Student: The target is a bacterial C-methyltransferase domain-containing protein, with this sequence: MEEREQQGKRVVLWGGGSKAVSFLTRIEGSDSIEQVVDINPHKQGAFMPGTGQMVIAPADLRAAPPDTVIVANPVYEVEIGATLGSLGLSPELLCLDG

The binder is a nanobody that starts as: QVQLQESGGGLVQAGGSLRLSCAVSGSSVSLIVMDWYRQAPGKQRELVASLGRYGSTNYADSVKGRFTITRDNAKNTVYLQMNSLKPEDTAVYYCHAIKEGPIEPGGFYHYWGQGTQVTVSS

Structure prediction before any mutation:
């Protein structure tokens, strides 16, 4: 995380559920992850508990293209990749627990 | 349902400035991702600038530092301020919107304006 921030790399976390909360509270440098993506419109526009990252919609990544997307739940990796592709984006995908 | 109407194009000398406007109807401009694209004759349409719902902006390398995308929520309008214009900026400029659609992959709605011509003379 720190190496990607120091090189100017932009990292987002996809999925704003409990896995994301646990990850962000556990790691050093979580403040370098400024945004979390979630498809649930009731989460969008709010902030992650404890660590304060803004929750955005997938389409918002057009205006803030990431270099890396951390996938909170690896079950959704393929779907997330396809969604990123439909937005014209091809970031590195890294899965939690994988 | 979402409709986009561009204006503000025209002829300008190199080094000059123009501001393009995109009037939005059928949705609040604050609820959609707004882009500007351009297409020069014989070339592919290219992304110029994007503005996210929460204020993030992204620009093509060829226009960084010269172009600025903004919005005015009260007027439901998006702008592209173009400074230090070059002949290679000559193109039809299109306003484009992305709205979240169904949850499944590729579930975005895309809306396009009709385009406005920008011509930069040397």
């Amino acid at each position: 995380m720190e190496e990607r921030e120091q090189q100017g790399k932009r990292v987002v976390l996809w999925g704003g559920g409990s896995k994301a909360v646990s990850f962000l509270t556990r790691i050093e440098g979580s403040d370098s992850i400024e945004q979390v993506v979630d498809i649930n419109p009731h989460k969008q526009g709010a902030f992650m508990p404890g660590t304060g990252q803004m929750v955005i919609a997938p389409a918002d990544l057009r205006a803030a293209p990431p270099d890396t997307v951390i996938v909170a739940n690896p079950v959704y990796e393929v779907e997330i990749g396809a969604t990123l592709g439909s937005l014209g984006l091809s970031p590195e995908l890294l899965c939690l627990d994988g | 349902q979402v409709q986009l109407q561009e204006s503000g194009g025209g002829l300008v000398q190199a080094g000059g400035s123009l501001r393009l406007s995109c009037a939005v109807s059928g949705s609040s401009v604050s609820l959609i991702v707004m882009d500007w694209y351009r297409q020069a004759p014989g070339k592919q349409r290219e992304l110029v600038a994007s503005l996210g719902r929460y204020g993030s902006t992204n620009y093509a390398d060829s226009v960084k530092g010269r172009f600025t995308i903004t919005r005015d929520n009260a007027k439901n309008t998006v702008y592209l301020q173009m400074n230090s214009l070059k002949p290679e900026d000559t193109a039809v400029y299109y306003c484009h919107a992305i709205k979240e659609g169904p949850i499944e992959p590729g579930g975005f709605y895309h809306y396009w304006g009709q385009g406005t011509q920008v011509t930069v003379s040397s």

Where do they meet?

Tutor: The structures and binding changes here all come from computed predictions, not measurements. Numbering runs sequentially along each chain, without an antibody scheme.

The site centres on a helical stretch of the target from Pro58 to Ala63. Target Arg62 forms a salt bridge with binder Asp35 and a hydrogen bond with binder Tyr37. On one flank, the binder's CDR2 lies against target Gly45, Met54 and Ile56. On the other, CDR3 reaches target Thr83 and Leu87. Each variant is compared with its parent, the best design so far.

Student: Is binding to the target diminished in the Asp35→Glu variant?

Tutor: No, it is predicted to be greatly enhanced. Either acid at this CDR1 position forms the salt bridge with target Arg62. Glutamate is one methylene longer, so it may meet the arginine at a more comfortable distance. This variant becomes the parent.

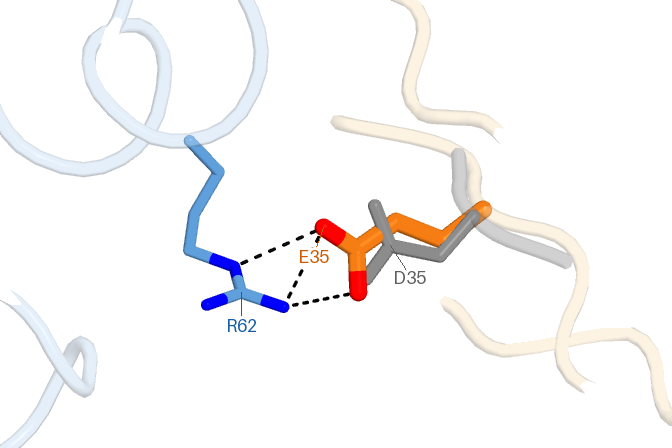
Asp35→Glu beside target Arg62, with the old side chain gray, the new one orange and the target blue. These views use one predicted model apiece and draw its polar contacts as dashes; some don't hold up in repeat predictions, and the text doesn't count them.

Student: Does Leu51→Glu/Glu100→Val/Gly106→Asp improve binding, or is it a liability?

Tutor: It's a serious predicted liability, with no reliable placement on the target. In the parent, Leu51 only grazes target Ala63, while Glu100 hydrogen-bonds to the backbone of target Ala59 and Gly106 makes a backbone hydrogen bond with target Ser86. Valine's side chain cannot hydrogen-bond, but any of the edits could be responsible.

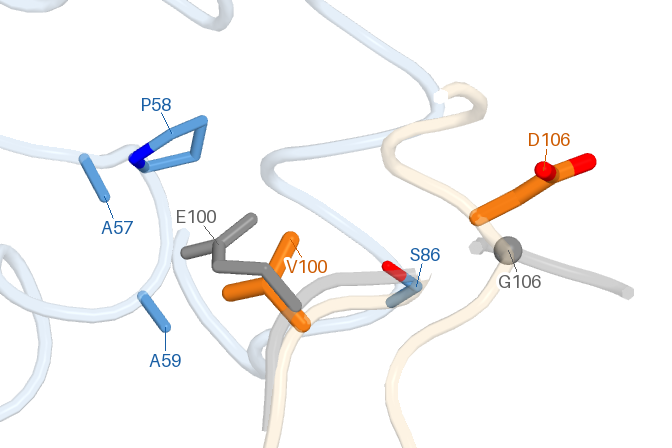
Glu100→Val/Gly106→Asp with target Ala57, Pro58, Ala59 and Ser86.

Student: Does Ser28→Pro/Ile32→Val/Ser56→Tyr/Lys99→Glu strengthen binding?

Tutor: Yes, it strengthens predicted binding. In CDR2, Ser56 rests only on target Ala63, whereas tyrosine also reaches target Gln35, Met54, Ile56 and Ala64. The other edited positions have no consistent contact, so the ring's broader coverage is a plausible cause, though it isn't isolated. All four edits carry forward.

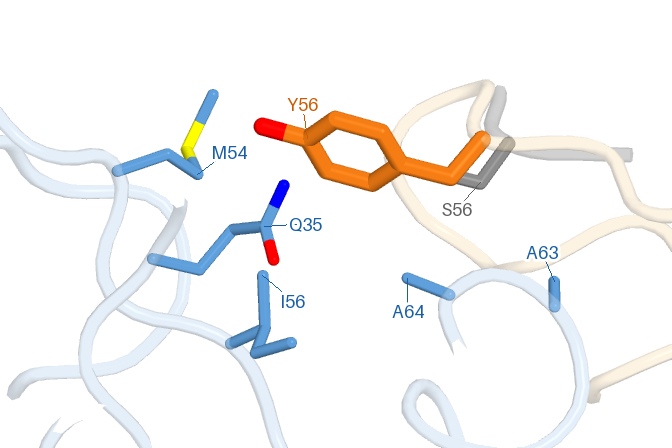
Ser56→Tyr with target Gln35, Met54, Ile56, Ala63 and Ala64.

Student: Will Gly101→Asp let the binder engage the target more strongly?

Tutor: No, it is expected to bind about as strongly. Neither residue at this CDR3 position stays in touch with the target, which may be why the charge is tolerated. The parent stays.

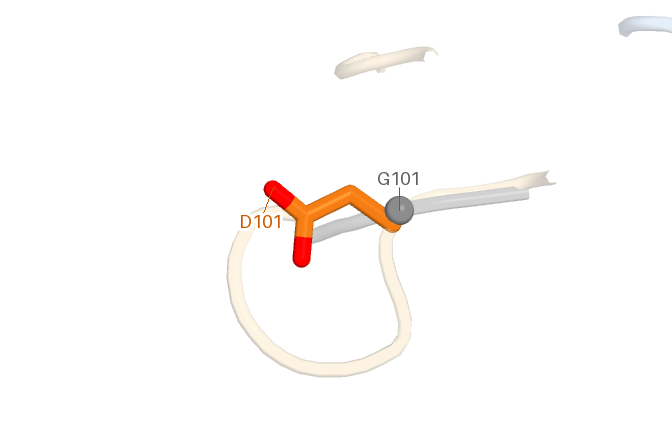
Gly101→Asp, with no target residue close enough to draw.

Student: Is binding diminished in the Tyr54→Leu/Gly106→Ser/Phe108→Leu variant?

Tutor: Yes, sharply in the prediction, and no dependable pose emerges. The parent's Tyr54 lies across target Gln44, Gly45, Ile56 and Asp60, and its Phe108 nestles against target Pro58, Ala59, Thr83 and Leu87. Gly106 only skims the surface. Leucines may cover these patches less well than rings, though the edits' effects can't be separated.

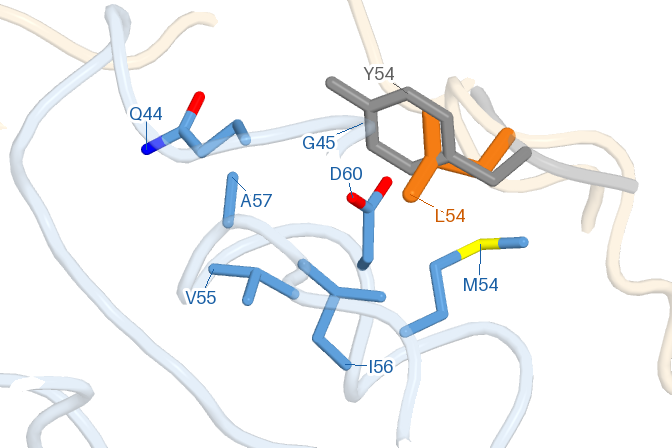
Tyr54→Leu near target Gln44, Gly45, Met54, Ile56 and Asp60.

Student: Does Tyr109→Leu improve binding, or is it a liability?

Tutor: Neither; it's predicted to be neutral, and it isn't kept. Unlike its CDR3 neighbour Phe108, this position makes no lasting target contact with either side chain.

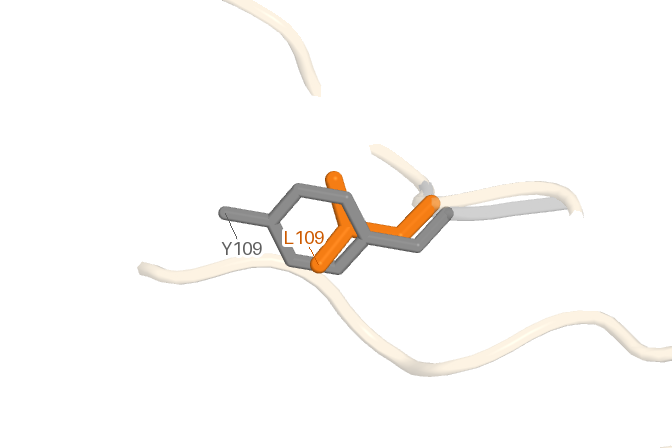
Tyr109→Leu, with no target residue within drawing range.

Student: Does Ile98→Tyr strengthen binding?

Tutor: No, predicted binding gets much weaker. Both residues pack from CDR3 against target Arg62, and tyrosine adds target Leu87, while binder Pro105 leaves target Thr83. Those contacts don't explain so large a drop. The ring may be too bulky for the space beside the arginine.

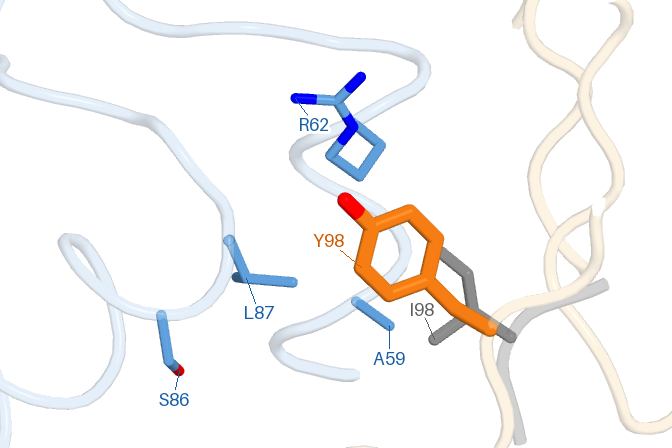
Ile98→Tyr with target Ala59, Arg62, Ser86 and Leu87.

Student: Will Ser50→Arg/Tyr54→Val/Pro105→Leu let the binder engage more strongly?

Tutor: No, far less strongly by prediction, and its placement is uncertain. In the parent, little Ser50 sits against target Ala63, and Pro105 against target Glu79 and Thr83. Arginine could crowd the helix, valine lacks Tyr54's reach, and losing proline could loosen CDR3.

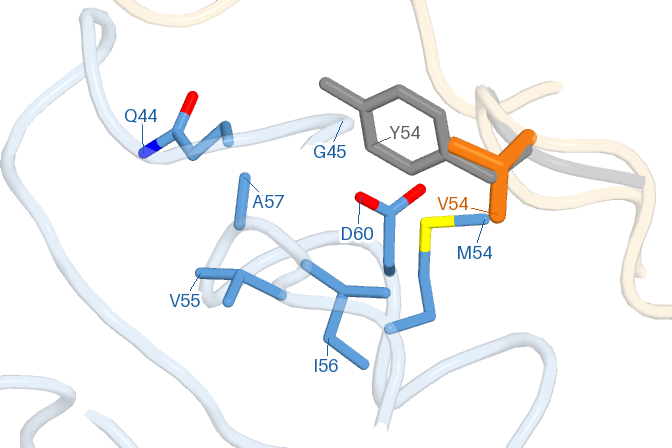
Tyr54→Val, laid onto the parent's pose, near target Gln44, Gly45, Ile56 and Asp60.

Student: Is binding diminished with Glu35→Asp/Tyr54→Phe/Pro102→Glu/Phe108→Leu?

Tutor: Yes, computed binding is greatly diminished. Asp35 keeps the salt bridge to target Arg62 but stops packing against it, and Leu108 retains only target Leu87 from the patch phenylalanine covers. Phe54 preserves tyrosine's contacts, and position 102 has no steady ones. I suspect the shorter acid and the missing ring at 108.

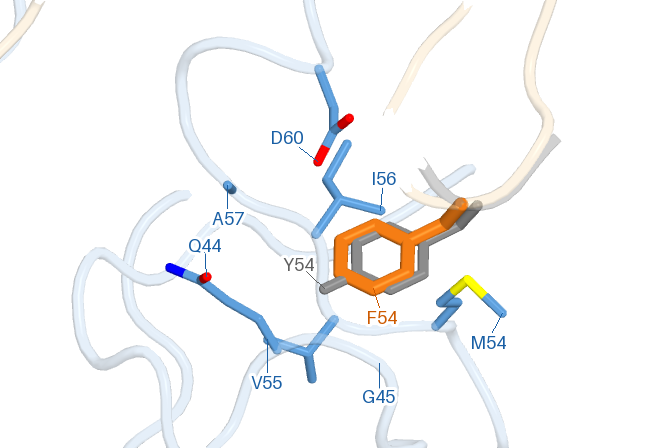
Tyr54→Phe near target Gln44, Gly45, Met54, Ile56 and Asp60.

Student: Does Ile98→Leu/Gly101→Asp/Tyr109→Leu improve binding, or is it a liability?

Tutor: It improves predicted binding and becomes the parent. Leu98 keeps target Arg62 and adds target Ala59, while binder Arg53 gains a salt bridge with target Asp60. The other two edits make no regular contact and are each neutral alone. That points to leucine, the same size as isoleucine but differently branched, fitting better at 98, although a joint effect is possible.

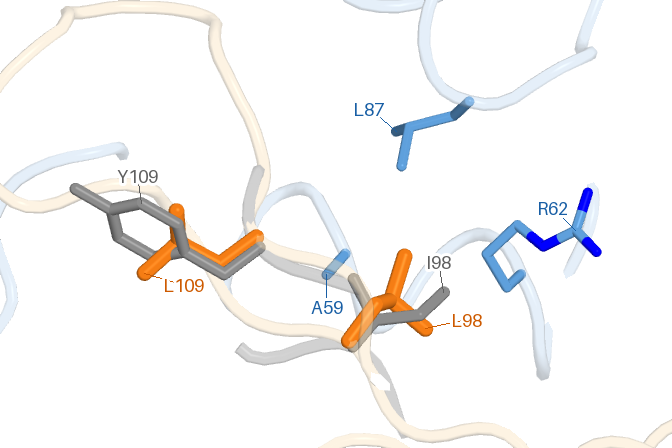
Ile98→Leu/Tyr109→Leu with target Ala59, Arg62 and Leu87.

Student: Does Val33→Gln/Thr57→Leu/Phe108→Asp strengthen binding?

Tutor: No, modelled binding gets far weaker, without a trustworthy pose. The parent's Val33, in CDR1, rests on target Ala59 and Asp60, while Thr57 just brushes target Ala63. Putting a charge where Phe108 meets a largely nonpolar patch is probably costly, and the longer, polar glutamine may also fit poorly.

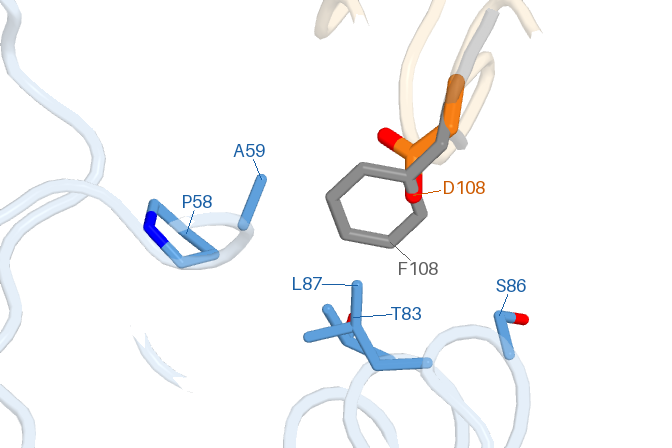
Phe108→Asp, laid onto the parent's pose, with target Pro58, Ala59, Thr83, Ser86 and Leu87.

Student: Will Glu35→Trp/Tyr54→Trp/Glu100→Leu let the binder engage more strongly?

Tutor: No, it is expected to bind much less strongly, and no convincing complex appears. The edits remove the acid paired with target Arg62 and the glutamate bonded to the backbone of target Ala59, and they enlarge the ring at 54. Each could contribute.

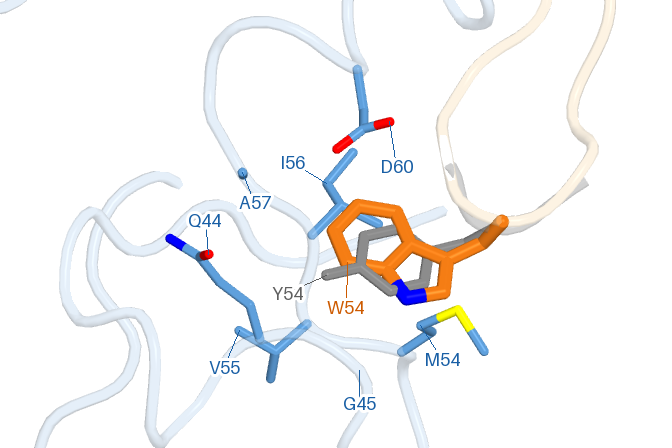
Tyr54→Trp, laid onto the parent's pose, near target Gln44, Gly45, Met54, Ile56 and Asp60.

Student: Is binding diminished in the Ser50→Thr variant?

Tutor: No, predicted binding is about unchanged. Threonine keeps this CDR2 position's contact with target Ala63 and also touches target Arg62, while binder Glu35 loses its packing there. An extra methyl seems to fit without benefit, so the parent stays.

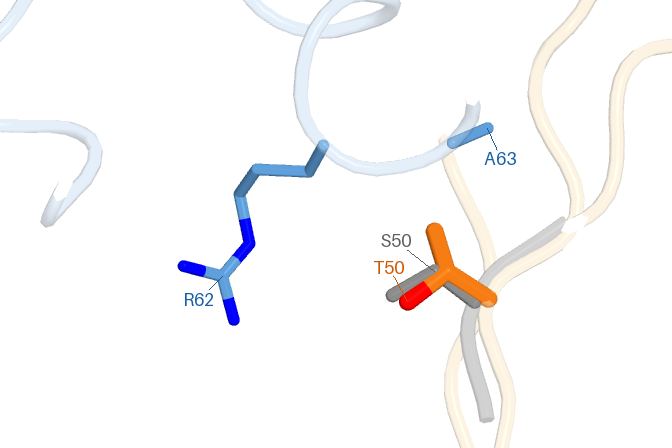
Ser50→Thr with target Arg62 and Ala63.

Student: Does Tyr54→Phe/Asn58→Thr/Leu98→Ile improve binding, or is it a liability?

Tutor: It's a large liability in the prediction. Phe54 covers the same residues as tyrosine, and Thr58, like asparagine, meets target Ala63 and Pro65. Ile98 gives up target Ala59. Such modest contact changes don't fully explain the drop, and the role of tyrosine's hydroxyl remains open.

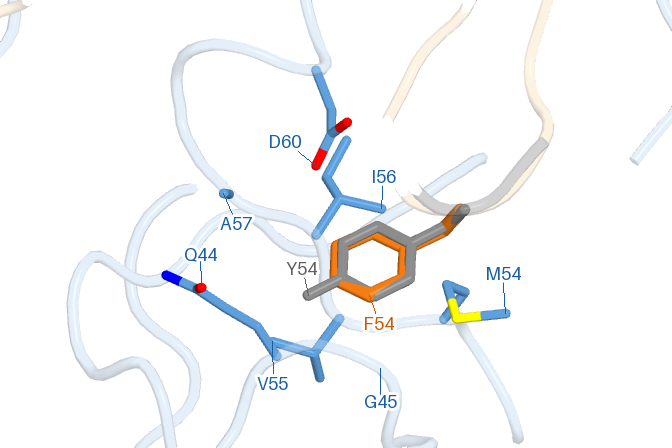
Tyr54→Phe beside target Gln44, Gly45, Met54, Ile56 and Asp60.

Student: Does Tyr54→Trp/Leu98→His/Phe108→Gln strengthen binding?

Tutor: No, computed binding falls steeply, leaving the pose unresolved. Leu98 and Phe108 both lie against target Ala59 in the parent, and more polar replacements may suit that surface poorly. The bigger ring at 54 could add to the cost.

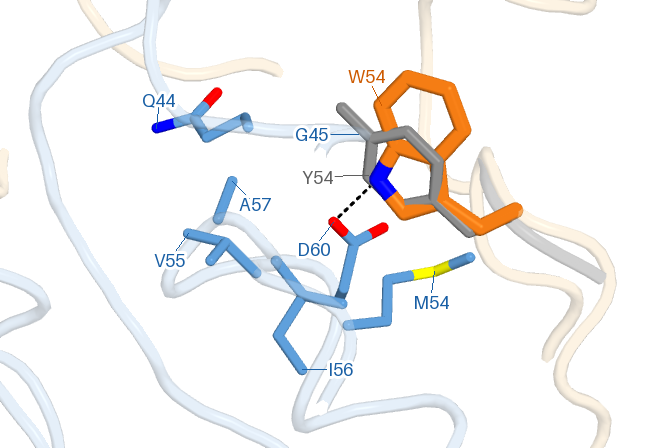
Tyr54→Trp beside target Gln44, Gly45, Met54, Ile56 and Asp60.

Student: Will Tyr54→Thr let the binder engage more strongly?

Tutor: No, it is predicted to bind far less strongly. Tyrosine spans target Gln44, Gly45, Met54, Ile56 and Asp60, of which threonine reaches only Met54. Binder Val33 and Glu35 also lose some packing on the target helix. This lone edit suggests that a short side chain can't replace the ring's coverage.

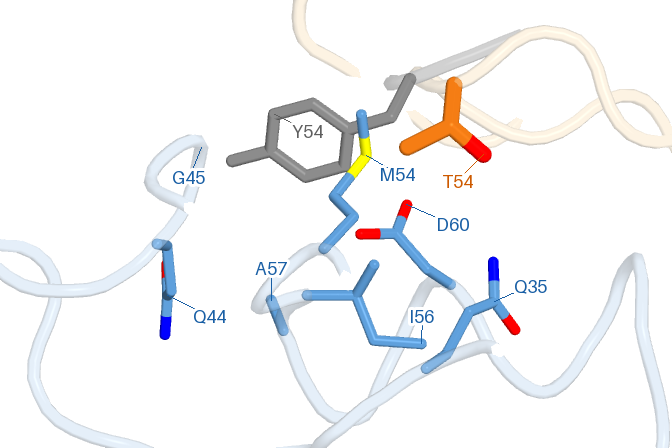
Tyr54→Thr near target Gln44, Gly45, Met54, Ile56 and Asp60.

Student: Is binding diminished with Ser50→Ala/Leu51→Thr/Tyr54→Met/Leu98→Phe?

Tutor: Yes, modelled binding is heavily diminished. Positions 50 and 51 meet target Ala63 as before, but the binder's new methionine loses target Gln44 and Asp60. Phe98 extends to target Leu87, as tyrosine does there. Less coverage at 54 and excess bulk at 98 are both plausible causes.

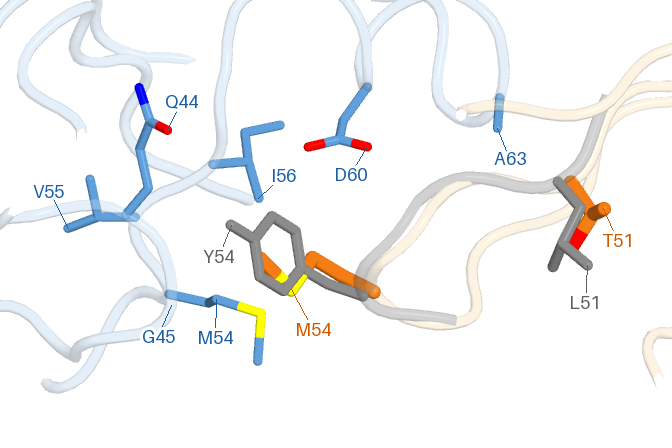
Tyr54→Met/Leu51→Thr near target Gln44, Gly45, Met54, Ile56, Asp60 and Ala63.

Student: Does Gly106→Ser improve binding, or is it a liability?

Tutor: Neither; the prediction is neutral, and the parent stays. Glycine in CDR3 hardly reaches target Thr83 and Ser86, whereas serine hydrogen-bonds to the first and makes a backbone hydrogen bond with the second. Those bonds may merely replace ones made with water.

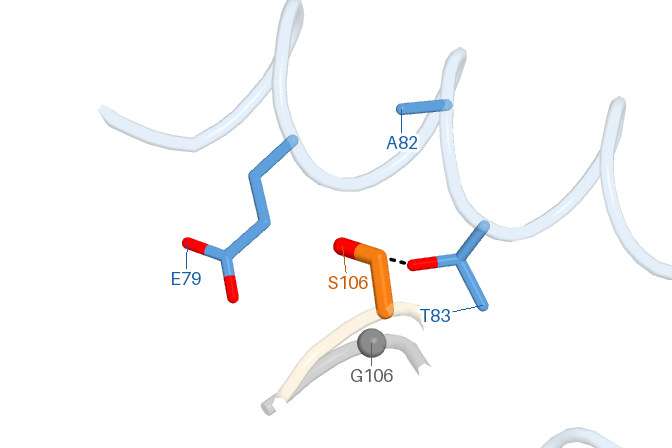
Gly106→Ser with target Glu79, Ala82 and Thr83.

Student: Does Ser50→Phe/Tyr56→Ser/Phe108→Ile strengthen binding?

Tutor: No, expected binding is far weaker, with no settled arrangement on the target. The variant adds bulk where Ser50 meets target Ala63, undoes Ser56→Tyr, and removes the ring beside target Pro58 and Leu87. Crowding and lost packing may both matter.

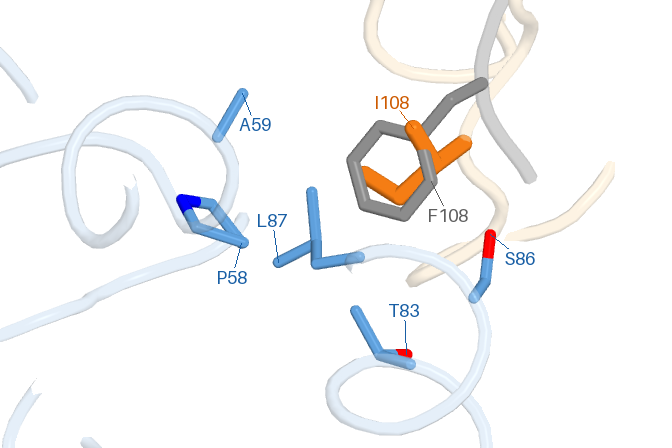
Phe108→Ile with target Pro58, Ala59, Thr83, Ser86 and Leu87.

Student: Which design comes out best overall?

Tutor: The one carrying Ser28→Pro/Ile32→Val/Asp35→Glu/Ser56→Tyr/Ile98→Leu/Lys99→Glu/Gly101→Asp/Tyr109→Leu. Its interface is confidently modelled, and its predicted binding is far better than the starting design's. Its sequence is: QVQLQESGGGLVQAGGSLRLSCAVSGSPVSLVVMEWYRQAPGKQRELVASLGRYGYTNYADSVKGRFTITRDNAKNTVYLQMNSLKPEDTAVYYCHALEEDPIEPGGFLHYWGQGTQVTVSS

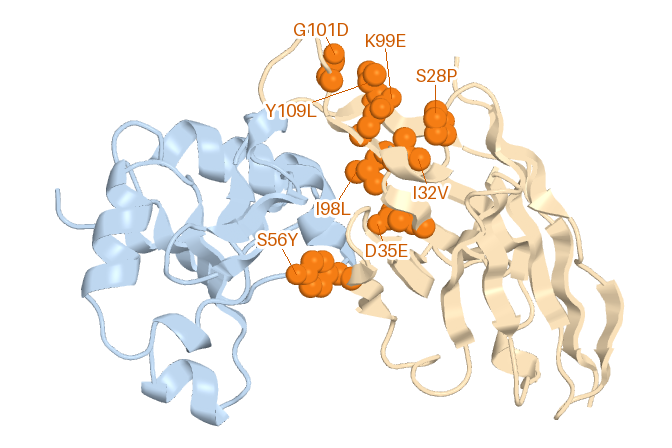
The whole final complex, with the target pale blue, the binder pale orange and side chains that differ from the start as orange spheres.

Student: So what does this target want from a binder?

Tutor: The predictions favor an acid paired with target Arg62, with glutamate at binder position 35 well ahead of aspartate. Beside it, they favor a medium aliphatic side chain at 98, apparently leucine.

They also favor aromatic rings around the target helix: binder Tyr54 across the patch around target Gly45 and Ile56, Tyr56 on target Gln35, Ala63 and Ala64, and Phe108 between target Pro58 and Leu87. The case for Tyr54 is firmest, since 56 and 108 change only alongside other edits. Binder Tyr37, Arg53 and Glu100 supply polar links to the helix, though their separate worth is untested.

Avoid a short side chain at 54 or an aromatic ring at 98, and be wary of bulk at 50 or a smaller or polar residue at 108. Extra contacts alone, as with binder Thr50 or Ser106, need not raise predicted binding.